Side-chain changes in an antibody Fv against a MerR family regulator

An arginine stood out on the target, a bacterial MerR family transcriptional regulator. It projected from a helix, just past a loop rich in acidic residues, and both chains of the starting antibody Fv lay against it.

Target sequence: MLIYRLYCFAGGEPVAHKSSEVSDMFDIEPRTLFVYESEHLIAPERTPTQRRRYSRRDIERVRLIRELTTVSGINLAGVKVIFSLMEAASKQRLPLPEADFPELAAARHLWE

Starting Fv: VH: QVQLVQSGAEVKKPGSSVKVSCKASGYTFTKSFMHWVRQAPGQGLEWIGVIVPIFDETAYNQKFKGRATITADKSTSTAYMELSSLRSEDTAVYYCARTELYDIDSKFISDVWGQGTLVTVSS VL: QIQLTQSPSSLSASVGDRVTITCSASSSVKWFYWYQQKPGKAPKAWIYKASNLASGVPSRFSGSGSGTDYTLTISSLQPEDFATYYCQQTYNNIDTFGGGTKVEIK

This is the structural model for those sequences.
């Protein structure tokens, strides 16, 4: 179904991205995406030939992971905790202290 | 102490198969990639393939597709490489090598190598 | 699959010489590595991600390059540096090694 929709968008941008495209977007080694997937931080879909395809949501999760790790110096264990708290806060409709955590505020939609 | 210990040397006849083992210790086996690389006498390094044990996924050098089979047993932390339809040009030292799959500073270079397994293919 | 061509295949040099080894890829690559191997031994991790020295590698070694052209340089060759050096790239989980460059005593 998703692959069929990709074919129907002549001239449009792809809905789902290959590992190489995500690797290029973030200037990271493609095997870094395996690390994120192994920690359950992203969940790319698979094509019928078992190739990984990354949604816009996956890409935005990678962006947040990169910001938390490279700018804020948080390891992946900490990122997992942050993602879990963001999910819980979203379910309870709890406000975020956005002035103190602008990167999380910009990414709040990932849990809406 | 991180260690890869391979099975012993083998002498094989053309047309047969060989299965080399690589037992890992001193680290979390599923937090790594395991590569297989060979080196014929006097020759360079040749990559055969890789297994990603956590996902049970493999990739192969096209040259070896159809002849090489790489597997892993997570319960024993052991990787295997089987090469079928052996020829004299398959005579080489076969290495396993790990690449760590961890956190944010993965170097993705093969940092720990097994001792090598000599496979000799002769009539 | 991407091909890597190392140059030269061998070279002779004296202690103290500056040595440069090149590696050319058949198409543009981003993730590039170097290994050192001494006779009878398994390869050792040497340079990762084009320019970062592996643990224990002396600072006289450096790596550079991008796209299709990468280099390994030894600023002042030492006796322990006589070895074969291999470049390696990764693309779509497929690795390729160069043919190797043997550095010998002149």
């Amino acid at each position: 179904m998703l692959i069929y929709r990709l074919y129907c968008f002549a001239g449009g941008e792809p809905v789902a991205h290959k590992s190489s495209e995500v690797s290029d977007m973030f200037d990271i080694e493609p095997r870094t995406l395996f690390v994120y997937e192994s920690e359950h931080l992203i969940a790319p879909e698979r094509t019928p030939t078992q190739r990984r395809r990354y949604s816009r949501r996956d890409i935005e999760r990678v962006r947040l992971i990169r910001e938390l790790t490279t700018v804020s110096g948080i390891n992946l264990a900490g990122v997992k905790v942050i993602f879990s708290l963001m999910e819980a806060a979203s379910k309870q409709r709890l406000p975020l202290p956005e002035a103190d955590f602008p990167e999380l505020a910009a990414a709040r939609h990932l849990w809406e | 102490q991180v260690q890869l210990v391979q099975s012993g040397a083998e002498v094989k006849k053309p047309g047969s198969s060989v299965k080399v083992s690589c037992k890992a210790s001193g680290y979390t086996f599923t937090k790594s990639f395991m590569h297989w690389v060979r080196q014929a006498p006097g020759q360079g390094l040749e990559w055969i393939g890789v297994i990603v044990p956590i996902f049970d996924e493999t990739a192969y050098n096209q040259k070896f597709k159809g002849r090489a089979t790489i597997t892993a047993d997570k319960s024993t932390s052991t990787a295997y490489m089987e090469l079928s339809s052996l020829r004299s040009e398959d005579t080489a030292v076969y290495y396993c090598a790990r690449t760590e799959l961890y956190d944010i500073d993965s170097k993705f270079i093969s940092d720990v190598w097994g001792q090598g397994t000599l496979v000799t293919v002769s009539s | 699959q991407i091909q890597l061509t190392q140059s030269p295949s061998s070279l002779s040099a004296s202690v103290g010489d500056r040595v440069t080894i090149t590696c050319s890829a058949s198409s543009s690559v981003k993730w590039f590595y170097w290994y050192q191997q001494k006779p009878g031994k398994a390869p050792k991790a040497w340079i990762y991600k084009a320019s970062n020295l592996a643990s224990g590698v002396p600072s006289r070694f450096s790596g550079s390059g991008s796209g299709t052209d990468y280099t390994l340089t030894i600023s002042s060759l030492q006796p322990e540096d006589f070895a074969t050096y291999y470049c390696q790239q990764t693309y779509n989980n497929i690795d390729t090694f160069g043919g190797g460059t043997k550095v010998e005593i002149k």

Residues were numbered sequentially along each chain, with no antibody numbering scheme, which made this arginine R31. Its helix continued through F34, V35 and S38, facing the heavy-chain loops, while target R46 and R52 lay on nearby strands. All structures were computed, and every statement about binding came from a prediction of the interface, with nothing measured. Each mutant was made from the best design so far, called the parent, and compared with it.

1. Changing heavy-chain F to N at position 108, in CDR-H3, made predicted binding weaker. In the parent, the phenylalanine lay against target E29, R31, T32 and V35, and its backbone formed a hydrogen bond with R31. The asparagine mutant could not be placed reliably on the target, so its contacts were unknown. A small polar amide was probably a poor substitute for a broad ring covering the start of the helix. The parent was kept.

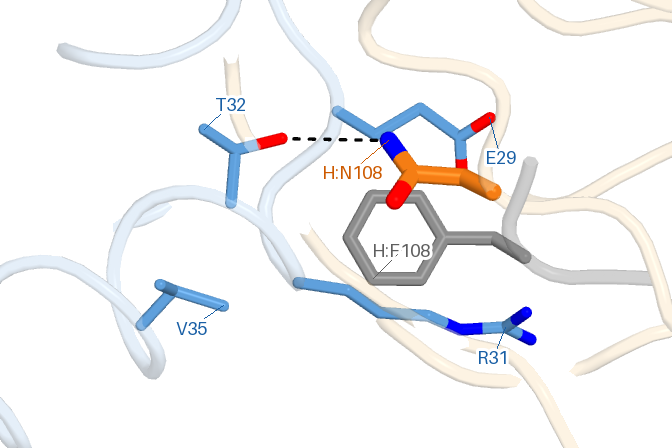
Heavy-chain F to N at position 108, with the old side chain in gray, the new one in orange, and target E29, R31, T32 and V35 in blue. These views use one predicted model apiece and draw its polar contacts as dashes; the discussion ignores those that don't recur across predictions.

2. The mutant with heavy-chain Y to S at position 102, in CDR-H3, was expected to be a stronger binder. Tyrosine and serine each only grazed target V35, so direct contact did not explain the gain. Nearby, heavy-chain I104 left target T69 and settled against N75. Removing a bulky ring that did little at the interface may have let the loop sit more comfortably. This mutant became the parent.

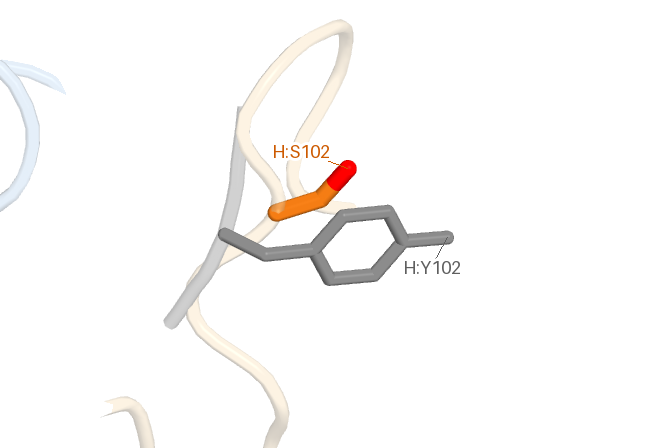
Heavy-chain Y to S at position 102, with no target residue near enough to be drawn.

3. Two heavy-chain changes in CDR-H2, F to L at position 55 and E to D at position 57, together gave weaker predicted binding. Leucine touched target F34, E37 and S38, as phenylalanine had, and aspartate preserved the salt bridges to target R46 and R52. Light-chain Y33 even gained a hydrogen bond to target E29, so the contacts offered no clear cause. The smaller side chains may have reached the same partners less snugly, but neither change could be blamed separately. Both were dropped.

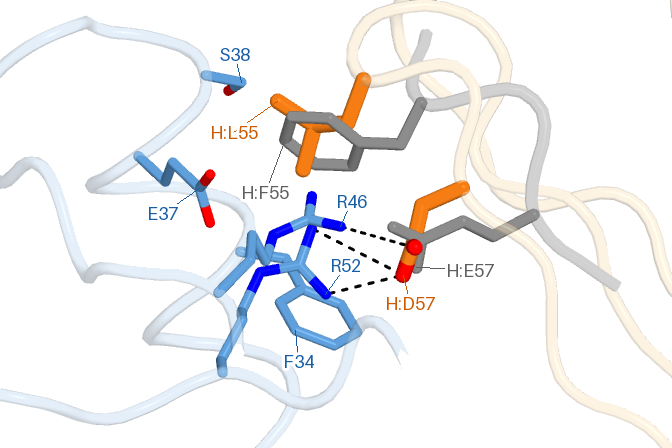
Heavy-chain F to L at position 55 and E to D at position 57, beside target F34, E37, S38, R46 and R52.

4. With heavy-chain S to G at position 106, in CDR-H3, predicted binding was stronger. Serine had brushed target V35, and glycine made equally faint contact with E29 and T32. The larger difference lay next door, where heavy-chain D105 came to rest against target I28 and formed hydrogen bonds to T32 and the backbone of E29. Heavy-chain I104 meanwhile lost its contact with target N75. Glycine permits backbone angles that other residues resist, and this freedom probably let the loop bring its aspartate to the target. The change was carried forward.

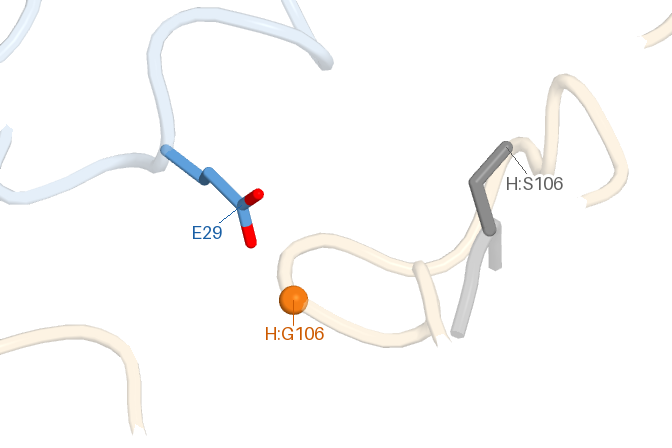
Heavy-chain S to G at position 106 near target E29, with the old binder superimposed on the new pose.

5. Light-chain K to Q at position 30, in CDR-L1, produced a mutant expected to be a much weaker binder. The parent's lysine formed a salt bridge with target D27, whereas glutamine offered that residue a neutral hydrogen bond. Because the partner stayed the same while the charge disappeared, the result suggested that a positive charge mattered beside the acidic stretch of target D24, D27 and E29. Lysine was retained.

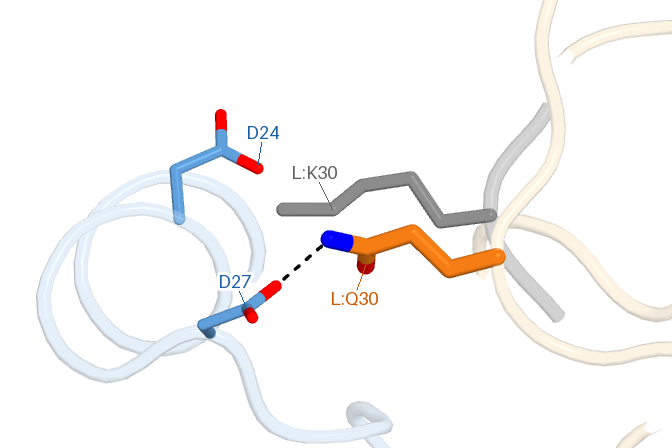
Light-chain K to Q at position 30, shown with target D24 and D27.

6. Heavy-chain G to T at position 106 weakened predicted binding. Threonine found no lasting contact where glycine had skimmed target E29 and T32. Heavy-chain D105 also lost its packing against target I28 and its hydrogen bonds to E29 and T32, and a salt bridge gained between light-chain K30 and target D24 did not compensate. Neither serine nor threonine had supported the D105 contacts, which strengthened the inference that this part of the loop worked best without a side chain. Glycine stayed.

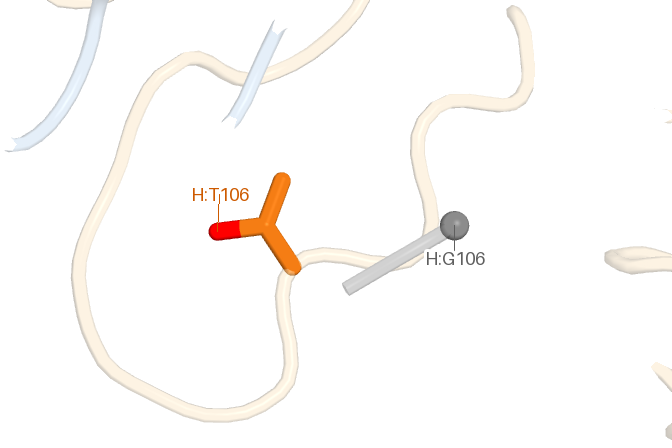
Heavy-chain G to T at position 106, with the old binder overlaid on the new pose and no target residue close enough to show.

7. A change of heavy-chain S to M at position 102 was expected to give a weaker binder. Serine's marginal contact with target V35 disappeared, and methionine found no steady partner, although light-chain K30 again picked up target D24. These contacts did not account for the loss. Serine had now fared better than both tyrosine and methionine, so the loop seemed to prefer a small polar residue here, and the parent kept it.

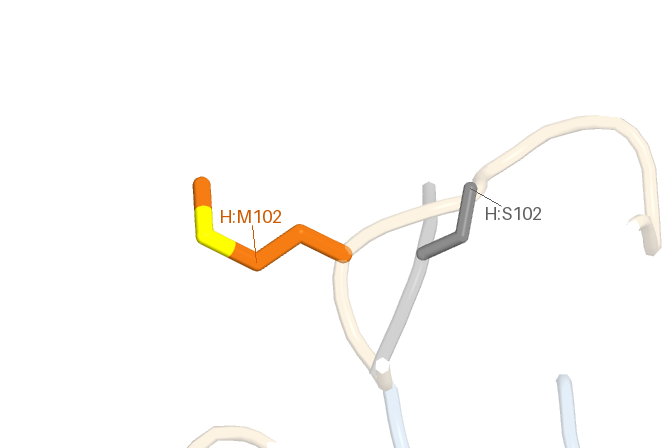
Heavy-chain S to M at position 102, with no target residue within drawing distance.

8. When the change was heavy-chain F to D at position 33, in CDR-H1, predicted binding was far weaker. The phenylalanine had rested against target R31 and F34, and no dependable arrangement of the complex emerged with aspartate. An acid near an arginine might seem attractive, but a salt bridge needs suitable geometry, and burying a charge means stripping away its water. The ring probably suited this spot because it could lie against both the arginine and its aromatic neighbor. The mutant was set aside.

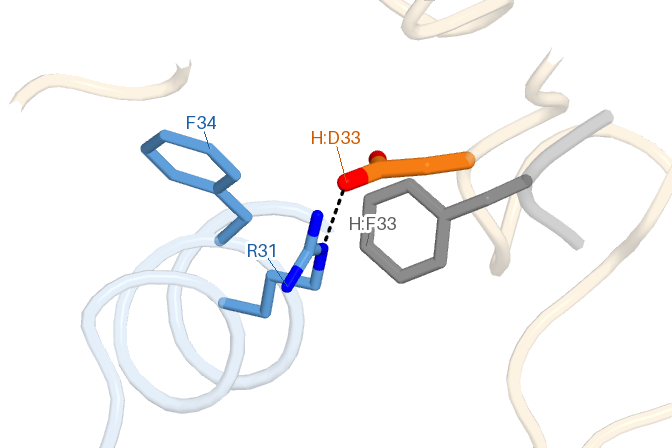
Heavy-chain F to D at position 33, next to target R31 and F34.

9. The mutant carrying heavy-chain F to H at position 55 was expected to be a weaker binder. Phenylalanine had spanned target F34, E37 and S38, but histidine reached only F34. The adjacent heavy-chain I54 also lost target S38, although heavy-chain L101 gained contact with F34. Histidine is aromatic but smaller and more polar, and it apparently covered this face of the helix less well. Phenylalanine remained in the parent.

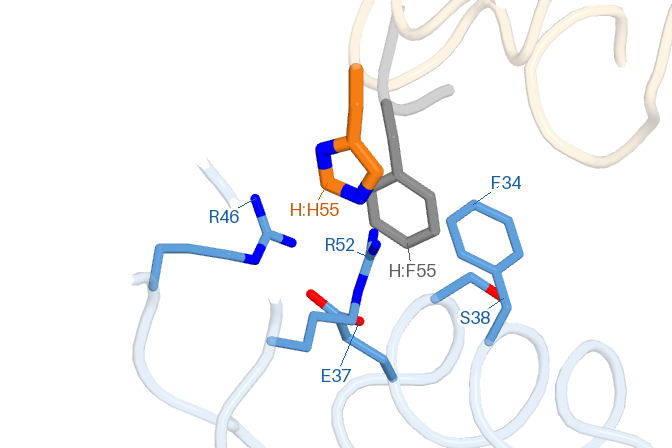
Heavy-chain F to H at position 55, with target F34, E37, S38, R46 and R52.

10. Heavy-chain I to L at position 54, in CDR-H2, was combined with light-chain Y to G at position 33, in CDR-L1, and predicted binding was much weaker. In the parent, the isoleucine touched target S38 and the tyrosine formed a hydrogen bond with target E29. The mutant's position on the target was too uncertain for its contacts to be read. Removing a whole tyrosine side chain was chemically more drastic than exchanging two isomers, but neither change was tested alone, so the cause remained open. Neither was carried forward.

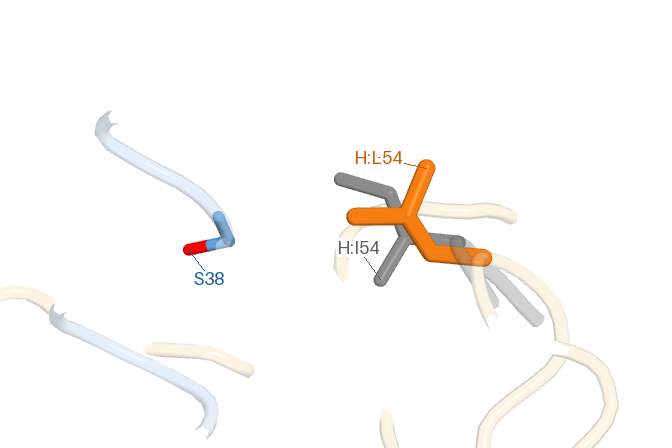
Heavy-chain I to L at position 54, beside target S38.

11. Heavy-chain E to P at position 100 and L to F at position 101, both in CDR-H3, yielded a mutant expected to be a stronger binder. Neither glutamate nor proline made steady contact with the target. At position 101, leucine had touched target V35, and the larger phenylalanine extended across both V35 and S38. The ring may have covered more of the helix, and proline may have stiffened the loop in a useful shape, but their contributions could not be separated. Both changes entered the parent.

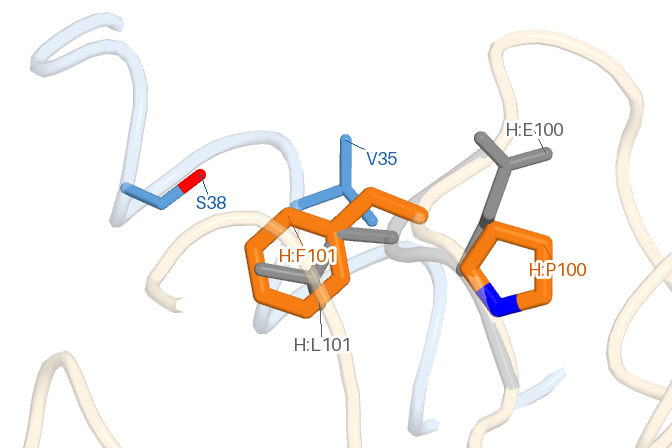
Heavy-chain E to P at position 100 and L to F at position 101, with target V35 and S38.

12. After a change of heavy-chain F to V at position 33, predicted binding was weaker. Valine kept neither of the ring's contacts, with target R31 or F34. Light-chain Y33 also lost a hydrogen bond that it made to R31 in this parent, while light-chain N93 gained contact with F34. Taken with the aspartate mutant, this suggested that a nonpolar side chain was less disruptive here than an acid, but that it also needed the reach of the ring. The parent was unchanged.

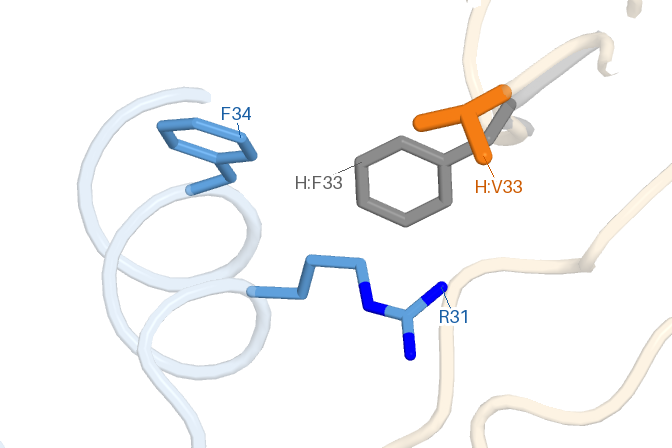
Heavy-chain F to V at position 33, shown against target R31 and F34.

13. Light-chain N to Y at position 92, in CDR-L3, left predicted binding about the same. Asparagine had scarcely reached target S20, whereas tyrosine lay against S20 and P30 and formed a hydrogen bond with D24. The contacts alone did not explain why this brought no benefit. Perhaps the cost of immobilizing the larger side chain and displacing water offset its new interactions. Asparagine was kept.

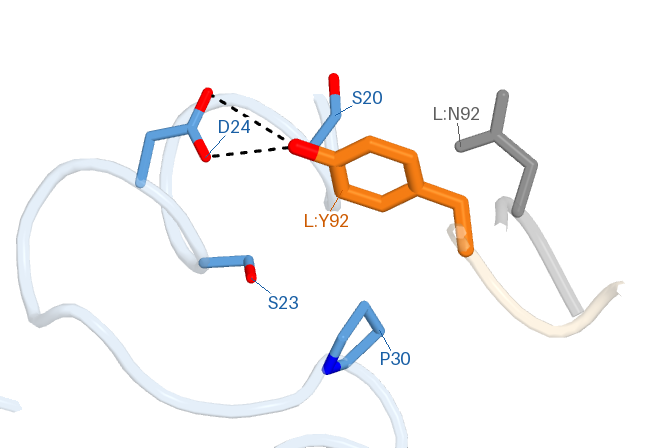
Light-chain N to Y at position 92, among target S20, S23, D24 and P30.

14. With heavy-chain F to P at position 108, the Fv was expected to be a far weaker binder. The backbone hydrogen bond to target R31 survived, as did contact with E29, but the packing against R31, T32 and V35 was gone. Light-chain Y33 and T90 lost their hydrogen bonds to R31, and heavy-chain D105 lost its bond to the E29 backbone, though light-chain W31 gained contact with target D27. As with asparagine, loss of the ring was the likely cause, and here it appeared to unsettle the neighboring polar contacts too. The change was not kept.

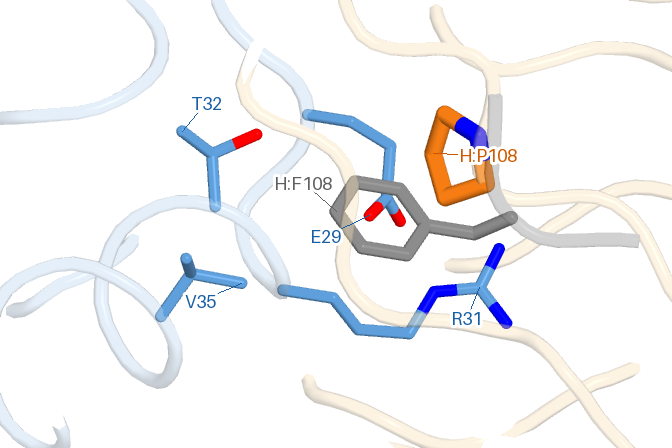
Heavy-chain F to P at position 108, with target E29, R31, T32 and V35.

The best design overall was mutant 11, which was expected to be a much stronger binder than the starting Fv, although its modelled interface was only moderately certain. Its changes all lay in heavy-chain CDR-H3: E to P at position 100, L to F at position 101, Y to S at position 102 and S to G at position 106.

Final Fv: VH: QVQLVQSGAEVKKPGSSVKVSCKASGYTFTKSFMHWVRQAPGQGLEWIGVIVPIFDETAYNQKFKGRATITADKSTSTAYMELSSLRSEDTAVYYCARTPFSDIDGKFISDVWGQGTLVTVSS VL: QIQLTQSPSSLSASVGDRVTITCSASSSVKWFYWYQQKPGKAPKAWIYKASNLASGVPSRFSGSGSGTDYTLTISSLQPEDFATYYCQQTYNNIDTFGGGTKVEIK

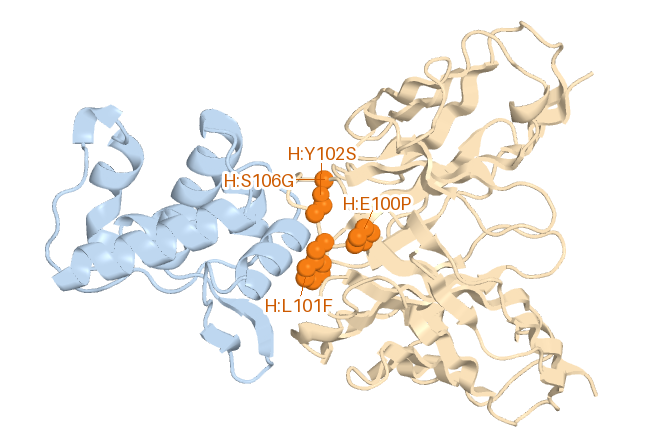
The whole final complex, with the target in pale blue, the binder in pale orange and the side chains that differ from the start as orange spheres.

For this target, the predictions favored broad nonpolar rings along the helix from R31 to S38. Phenylalanine was preferred at heavy-chain positions 33, 55 and 108, and also at 101 when paired with proline at 100. Around these rings, they favored a positive charge at light-chain position 30, opposite target D27. The best model also paired heavy-chain K31 with target E39, heavy-chain E57 with target R46 and R52, and light-chain Y33 with target E29 and R31, though none of these binder residues was changed alone. Within heavy-chain CDR-H3, the predictions favored small residues where direct contact was slight: serine at 102 and glycine at 106, the latter apparently letting D105 reach the start of the target helix. They argued against adding bulk at those two positions, neutralizing light-chain K30, or replacing the rings on the helix with smaller or more polar side chains.